# Editing a nanobody against a nitrogenase-associated protein

A helical isoleucine marked the binding site on the target, a nitrogenase-associated protein from Pseudomonadota, and all three CDR loops of the starting nanobody touched it. Every structure and binding effect described here was computed, not measured, and may be mistaken.

Target sequence: MATVHFWGKPGCQTNIRQQAILRAAGHELILHDLLHEAWSPQRLLDFFIDLPVEAWFNMNAPKVKSGEISPDLFDTSSALKAMIAEPILIRRPLIEIGTVRLAGFDAARLETLIGLNGKTVPDTCSASVAGHGGQAK

Starting nanobody: EVQLQASGGGLVQPGGSLRLSCAASGIIDSIDIMSWYRQAPGKQREVVATITSDGFIVYQDSVEGRFTISRDMAKNTVYLQMNSLKPEDTAVYFCNAQVLRRGFREYWGQGTQVTVSS

Structure prediction before any mutation:
Amino acid sequence: MATVHFWGKPGCQTNIRQQAILRAAGHELILHDLLHEAWSPQRLLDFFIDLPVEAWFNMNAPKVKSGEISPDLFDTSSALKAMIAEPILIRRPLIEIGTVRLAGFDAARLETLIGLNGKTVPDTCSASVAGHGGQAK
Amino acid sequence: EVQLQASGGGLVQPGGSLRLSCAASGIIDSIDIMSWYRQAPGKQREVVATITSDGFIVYQDSVEGRFTISRDMAKNTVYLQMNSLKPEDTAVYFCNAQVLRRGFREYWGQGTQVTVSS
């Protein structure tokens, strides 16, 4: 059992499924609204430190999908500045467990850290409902 | 305010079955998650089964294959069919609803006692 801080988007079905998996594994969730959190550059960087900058972005954000924003053209400073101005650009979910910070629902890492009982879902909010009945295992 | 009414508990023998119901009423905006929790004496409350608004279902490992969560969307009611009941399933069962679209809101029903003993 772990206490898991979870930053997601209200109404995102993928985030809702991820929360359900964490609770089913016996963990306590503290839910946060990613879009209205008072982010600072350092707080965001703590979640991203082990990822390349282009991986920090929500690829389903409207400006990213349209090509108005190209994640591969950002450096650390410009990415964090853009994300604070428009939190929809931040990759979801952000997860904090004690001193560990994760960006995205890294099921393999979470299984190792706290246990998920072998369950997983896609980590993007625009992912369709899992066509394979995504549970019961 | 959402109000949750759980019912269907009782006393059964090991191997028996019960069906719990949880009806939601009041200001029922878009409920995104409905769950069953249980709490045995001296233990922490634990999630048993969860169903999301898009039909995704997750069970606690100890009940998977024995319990089935389902819902009737027209009645805003969730059910827990409990088969092959064991003494360790003895607990107060609570239903829970979460609204996640505008902030995070959580609602609890009153518990219903399930007792499995010979």

Residues were numbered sequentially along each chain, without an antibody numbering scheme. The isoleucine, Ile16, shared its helix with target Gln13, Arg17, Gln19, Ala20, Ile21, Arg23 and Ala24. Each trial edited the binder and was compared with the current lead, initially the starting design.

## Trial 1: D54V

Binder Asp54 in CDR2 lay against target Gln13 and formed a salt bridge with Arg17. With D54V, the binder's predicted hold on the target loosened sharply. No reliable pose emerged, and the edit was dropped. Valine cannot pair with arginine, so the lost salt bridge was a likely cause.

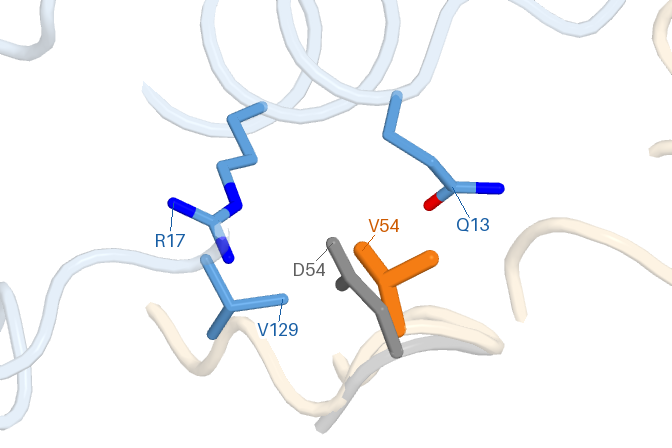
D54V overlaid on the earlier pose near target Gln13 and Arg17, with the old side chain gray, the new one orange and target residues blue. Throughout, dashed lines are the polar contacts of just the one model drawn; some don't hold up in repeat predictions, and the text doesn't count them.

## Trial 2: V58K and F104Y

Binder Val58 in CDR2 touched target Ala20, Ala24 and Lys119, while Phe104 in CDR3 rested on Pro10, Leu31, His32 and Asp33. The complex bearing V58K and F104Y was predicted to be far looser than with the current lead, and both were discarded. The model could not place this binder confidently. The new lysine might have repelled target Lys119, or the tyrosine hydroxyl might have fitted poorly, but the effects could not be separated.

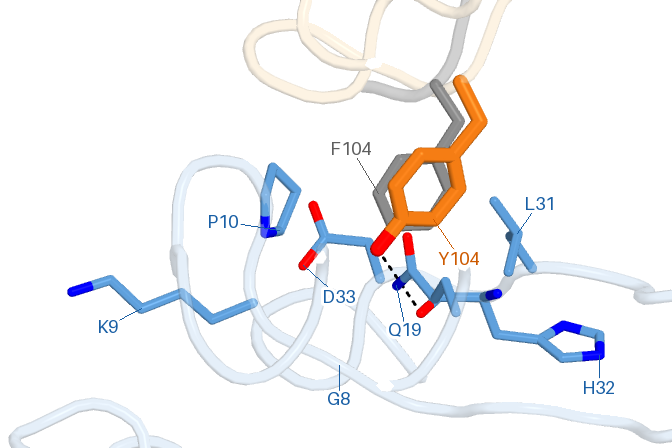
F104Y with target Pro10, Leu31, His32 and Asp33.

## Trial 3: V58L

The same Val58, beside the target's two alanines and Lys119, became leucine. For V58L, the model expected binding to hold, so valine stayed. Leucine kept both alanines and reached Ile21 in place of Lys119, while the binder's framework lost some packing. The position apparently had room for a larger hydrophobic residue, without rewarding it.

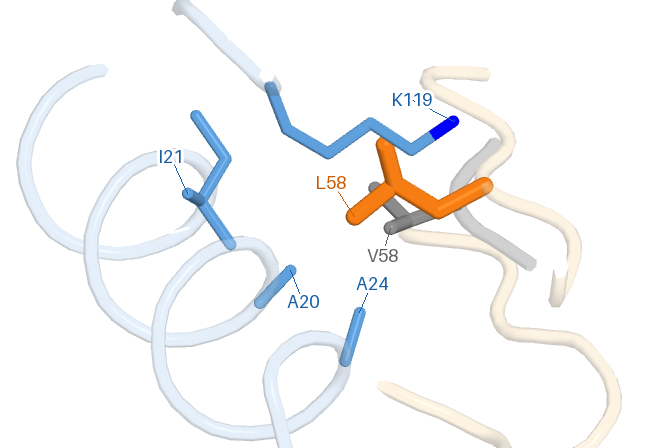
V58L with target Ala20, Ile21, Ala24 and Lys119.

## Trial 4: D54N

Binder Asp54, the partner of target Gln13 and Arg17, became asparagine. For predicted binding, D54N was severely detrimental, and it was rejected. Again no dependable pose was found. Asparagine preserves the approximate shape of aspartate but lacks its charge, which suggested that the charge mattered opposite Arg17.

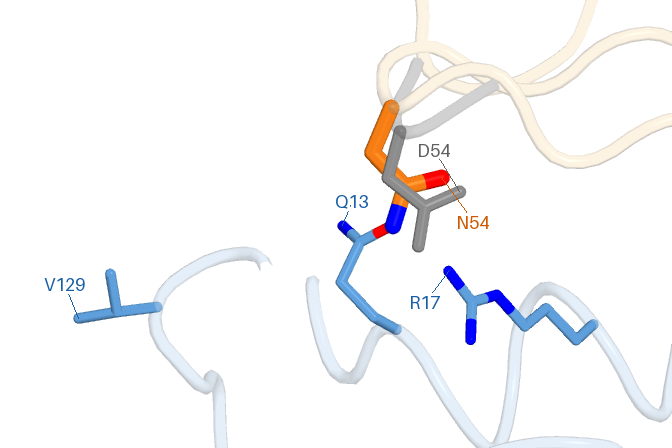
D54N with target Gln13, Arg17 and Val129.

## Trial 5: I33L

Binder Ile33 in CDR1 packed against target Ile16. The I33L mutant was classified as affinity-enhancing in the prediction and became the current lead. Leucine still touched Ile16, while binder Leu100 lost a backbone hydrogen bond to target Gly11 and Phe104 lost contact with Pro10 and His32. These changes did not explain the gain. A side chain without branching next to the backbone may have fitted the helix more easily.

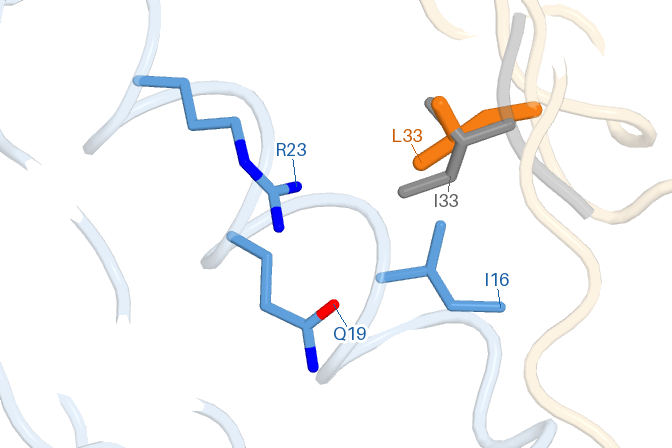
I33L with target Ile16, Gln19 and Arg23.

## Trial 6: L33M and M34T

Binder Leu33 touched target Ile16, whereas its CDR1 neighbour Met34 made no consistent target contact. Predicted binding strength for the L33M and M34T variant seemed level with the current lead, which was retained. Met33 stayed on Ile16, and Thr34 had no steady partner either. The CDR3 contacts lost in the previous trial returned without evident benefit.

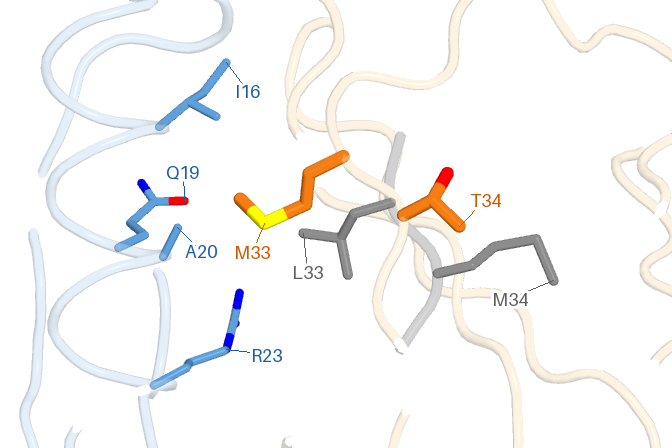
L33M and M34T with target Ile16, Gln19, Ala20 and Arg23.

## Trial 7: L33M

Binder Leu33, against target Ile16, was changed on its own. With L33M, the modelled grip on the target was essentially unchanged, and leucine remained. Methionine kept the Ile16 contact, and binder Phe104 gained packing on Pro10, His32 and Asp33. Either medium-sized hydrophobic residue appeared to suit this spot, and the comparison implied that M34T had contributed little.

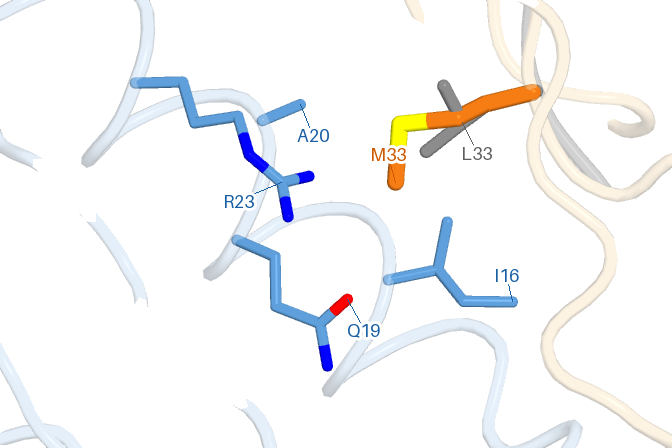
L33M with target Ile16, Gln19, Ala20 and Arg23.

## Trial 8: L100W

Binder Leu100 in CDR3 also leaned on target Ile16. The complex bearing L100W was predicted to be tighter than with the current lead, and the edit was adopted. The pose shifted, with tryptophan leaving Ile16 to lie across Pro10, Leu31, His32 and Asp33. Its broad ring may have covered this loop and strand well, although the repositioning itself could have contributed.

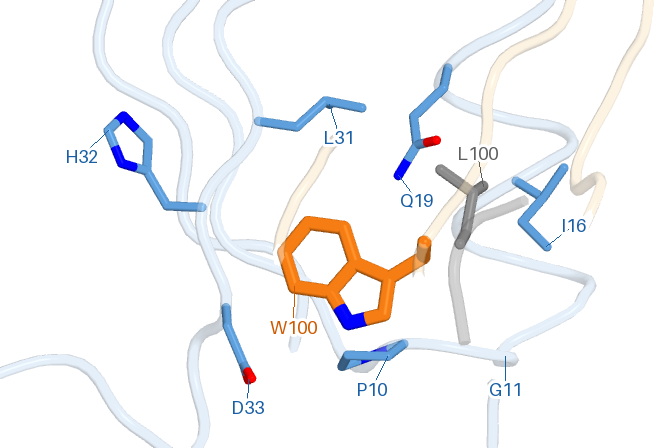
L100W with target Pro10, Ile16, Leu31, His32 and Asp33.

## Trial 9: D54T

In the lead carrying Leu33 and Trp100, binder Asp54 still touched target Gln13 and paired with Arg17. For D54T, the model expected binding to fall, and aspartate was kept. Threonine retained Gln13 and made a hydrogen bond to Arg17, but the pose moved. Binder Trp100 gained contacts with Gly11, Asn15 and Ile16, while hydrogen bonds from Ser53 to Gln13 and from Gln98 to Arg23 disappeared. A neutral hydrogen bond was probably an incomplete substitute for the salt bridge.

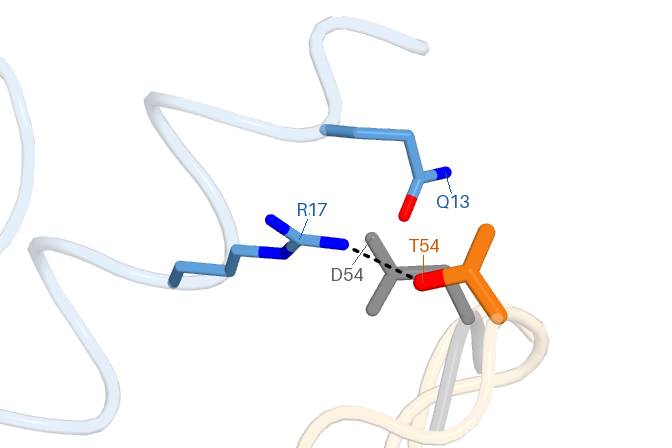
D54T with target Gln13 and Arg17.

## Trial 10: T50V and W100D

Binder Thr50 in CDR2 sat on target Ala20, and Trp100 covered Pro10, Leu31, His32 and Asp33. Together, T50V and W100D were beneficial for predicted binding, and both entered the current lead. Val50 stayed on Ala20, while Asp100 touched Pro10 and formed a hydrogen bond with the Gly11 backbone. The pose shifted, bringing binder Leu33 onto Gln19 and Arg23, and Phe56 onto Ala20. Replacing a hydroxyl with a methyl plausibly suited the nonpolar alanine, but this trial alone could not apportion credit.

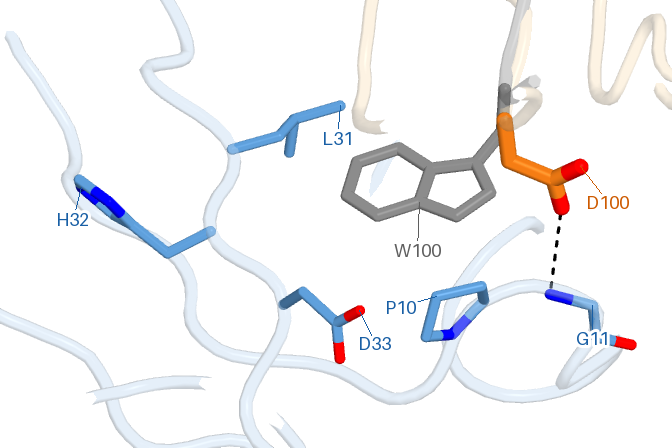
W100D with target Pro10, Gly11, Leu31, His32 and Asp33.

## Trial 11: D32P

Binder Asp32 in CDR1 packed against target Ile16. The model classed the D32P mutant as affinity-reducing, and it was set aside. Proline kept that contact and binder Val50 reached Ala24, but the hydrogen bonds from Ser53 to Gln13 and from Asp100 to Gly11 were lost. Proline restricts the backbone and may have disturbed how the loops sat.

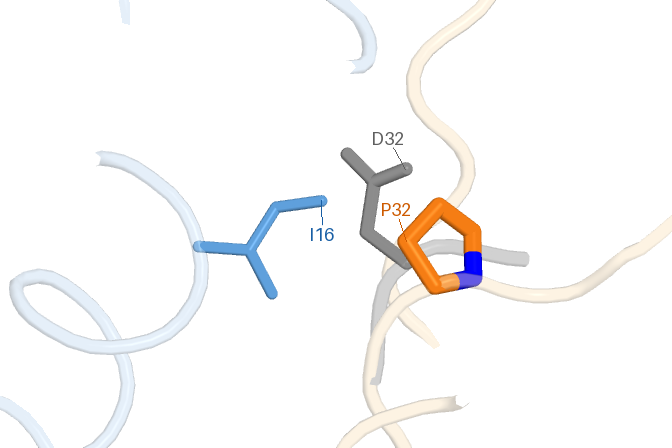
D32P with target Ile16.

## Trial 12: D100W

Binder Asp100, which touched target Pro10 and bonded to the Gly11 backbone, reverted to tryptophan. Computed binding strength for the D100W variant was about level with the current lead, so aspartate stayed. Tryptophan packed on Pro10 and Asp33 without the hydrogen bond. This variant differed from the lead preceding trial 10 only by T50V, which pointed to Val50 as the main source of that gain.

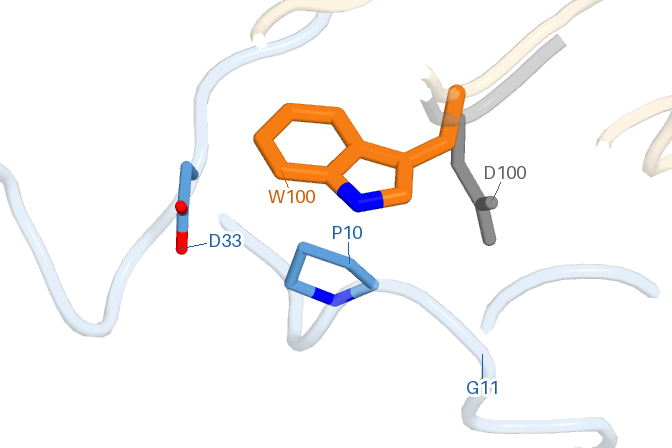
D100W with target Pro10, Gly11 and Asp33.

## Trial 13: T52Y

Binder Thr52 in CDR2 lay against target Ile16. With T52Y, the predicted hold on the target weakened greatly, and the edit was abandoned. No credible pose was obtained. Tyrosine is much bulkier than threonine and probably could not fit so close to the helix.

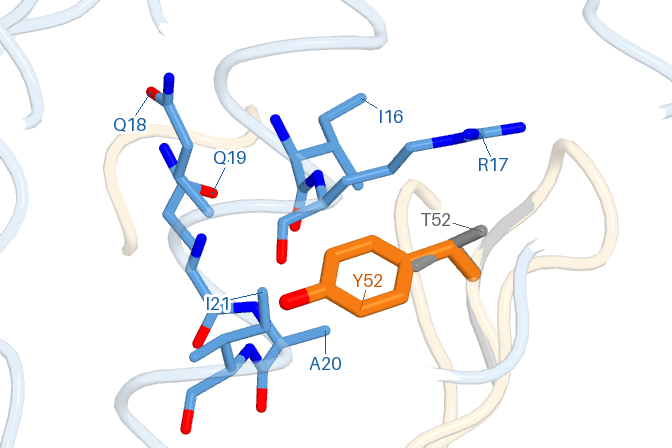
T52Y overlaid on the earlier pose beside target residues Ile16 through Ile21.

## Trial 14: E106Q

Binder Glu106 in CDR3 formed a salt bridge with target Arg23. The modelled complex bearing E106Q was likely no tighter or looser than with the current lead, which stood. Glutamine only grazed Arg23, and binder Leu33 lost its contact with that residue. Unlike the pairing with Arg17, this salt bridge seemed dispensable, perhaps because water competed effectively for its charges.

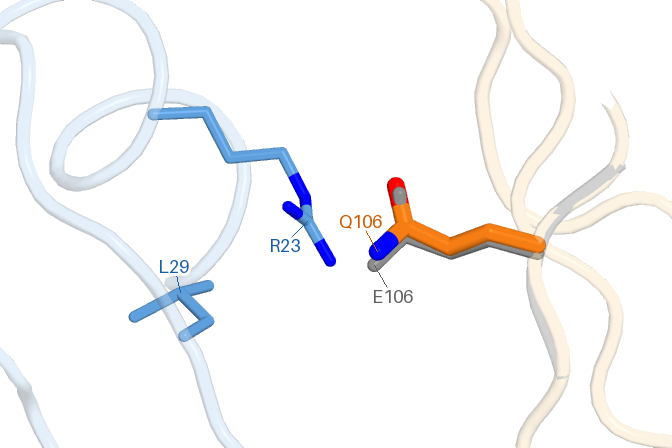
E106Q with target Arg23 and Leu29.

## Trial 15: L33W

Binder Leu33 now rested on target Ile16, Gln19, Ala20 and Arg23. For L33W, the model expected binding to drop, and leucine was retained. Tryptophan made a hydrogen bond to Gln19 and touched Arg23, but left Ile16 and Ala20. Binder Phe56 also lost Ala20, and Gln98 lost its hydrogen bonds to Gln19 and Arg23. The rigid ring was probably too large for a space that had accepted leucine and methionine.

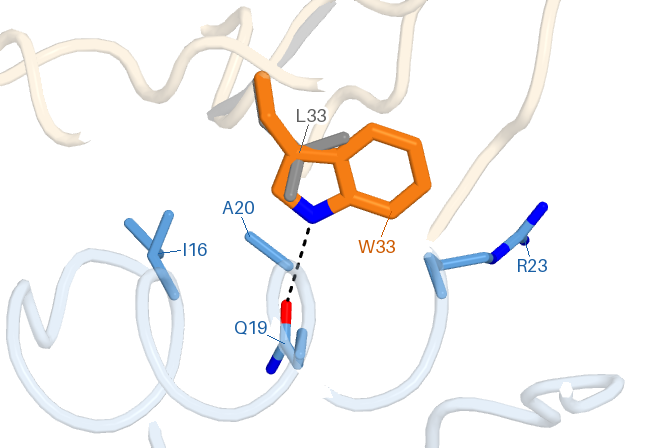
L33W with target Ile16, Gln19, Ala20 and Arg23.

## Trial 16: S53T and D100V

Binder Ser53 in CDR2 formed a hydrogen bond with target Gln13, while Asp100 touched Pro10 and bonded to Gly11. For predicted binding, S53T with D100V was neutral, and neither was carried forward. Thr53 only brushed Gln13 and Ile16, and Val100 kept just the Pro10 contact. Unless the edits offset each other, neither hydrogen bond was essential, so their loss alone was unlikely to explain the D32P result.

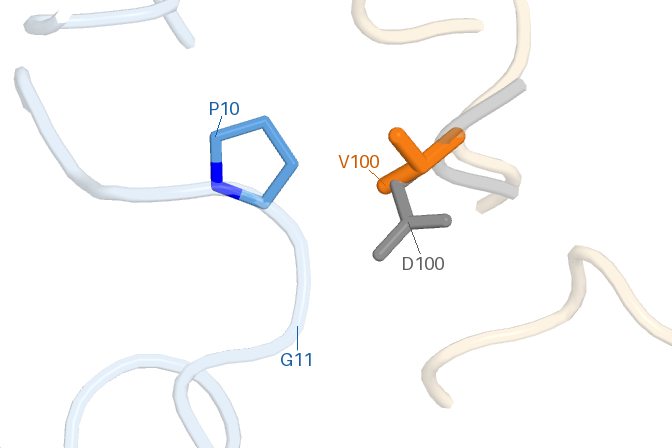
D100V with target Pro10 and Gly11.

## The final design

The best design came from trial 10 and differed from the start by I33L, T50V and L100D. It had a confidently modelled interface and was predicted to bind far better than the starting nanobody.

Final nanobody: EVQLQASGGGLVQPGGSLRLSCAASGIIDSIDLMSWYRQAPGKQREVVAVITSDGFIVYQDSVEGRFTISRDMAKNTVYLQMNSLKPEDTAVYFCNAQVDRRGFREYWGQGTQVTVSS

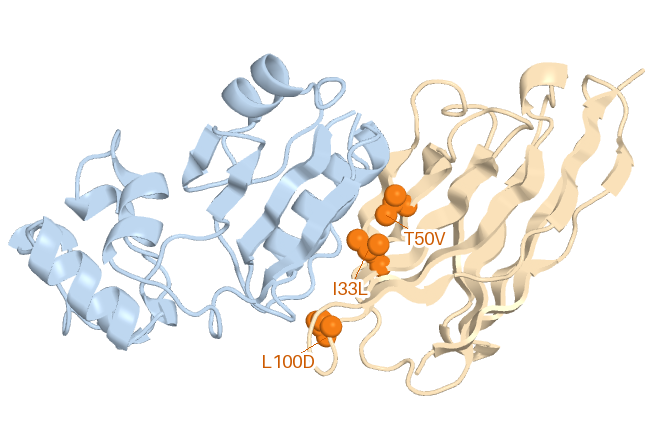
The whole final complex, with the target pale blue, the binder pale orange and the side chains that differ from the start as orange spheres.

## What the target wanted from a binder

The predictions favored a negative charge opposite target Arg17, supplied by binder Asp54, together with closely fitted packing along the helix. That meant leucine or methionine at binder position 33 against Ile16, valine at 50 against Ala20, a small residue such as threonine at 52, and valine or leucine at 58 beside Ala20 and Ala24. Binder Phe56 on the helix and Phe104 on the neighbouring loop and strand also lined the interface, although neither was tested alone.

Position 100 was permissive once Val50 was present, accepting aspartate, tryptophan or, alongside S53T, valine. The charge at 106 appeared optional. The predictions argued against neutral replacements for Asp54, bulky aromatic residues at 33 or 52, proline at 32, and the combination of V58K with F104Y.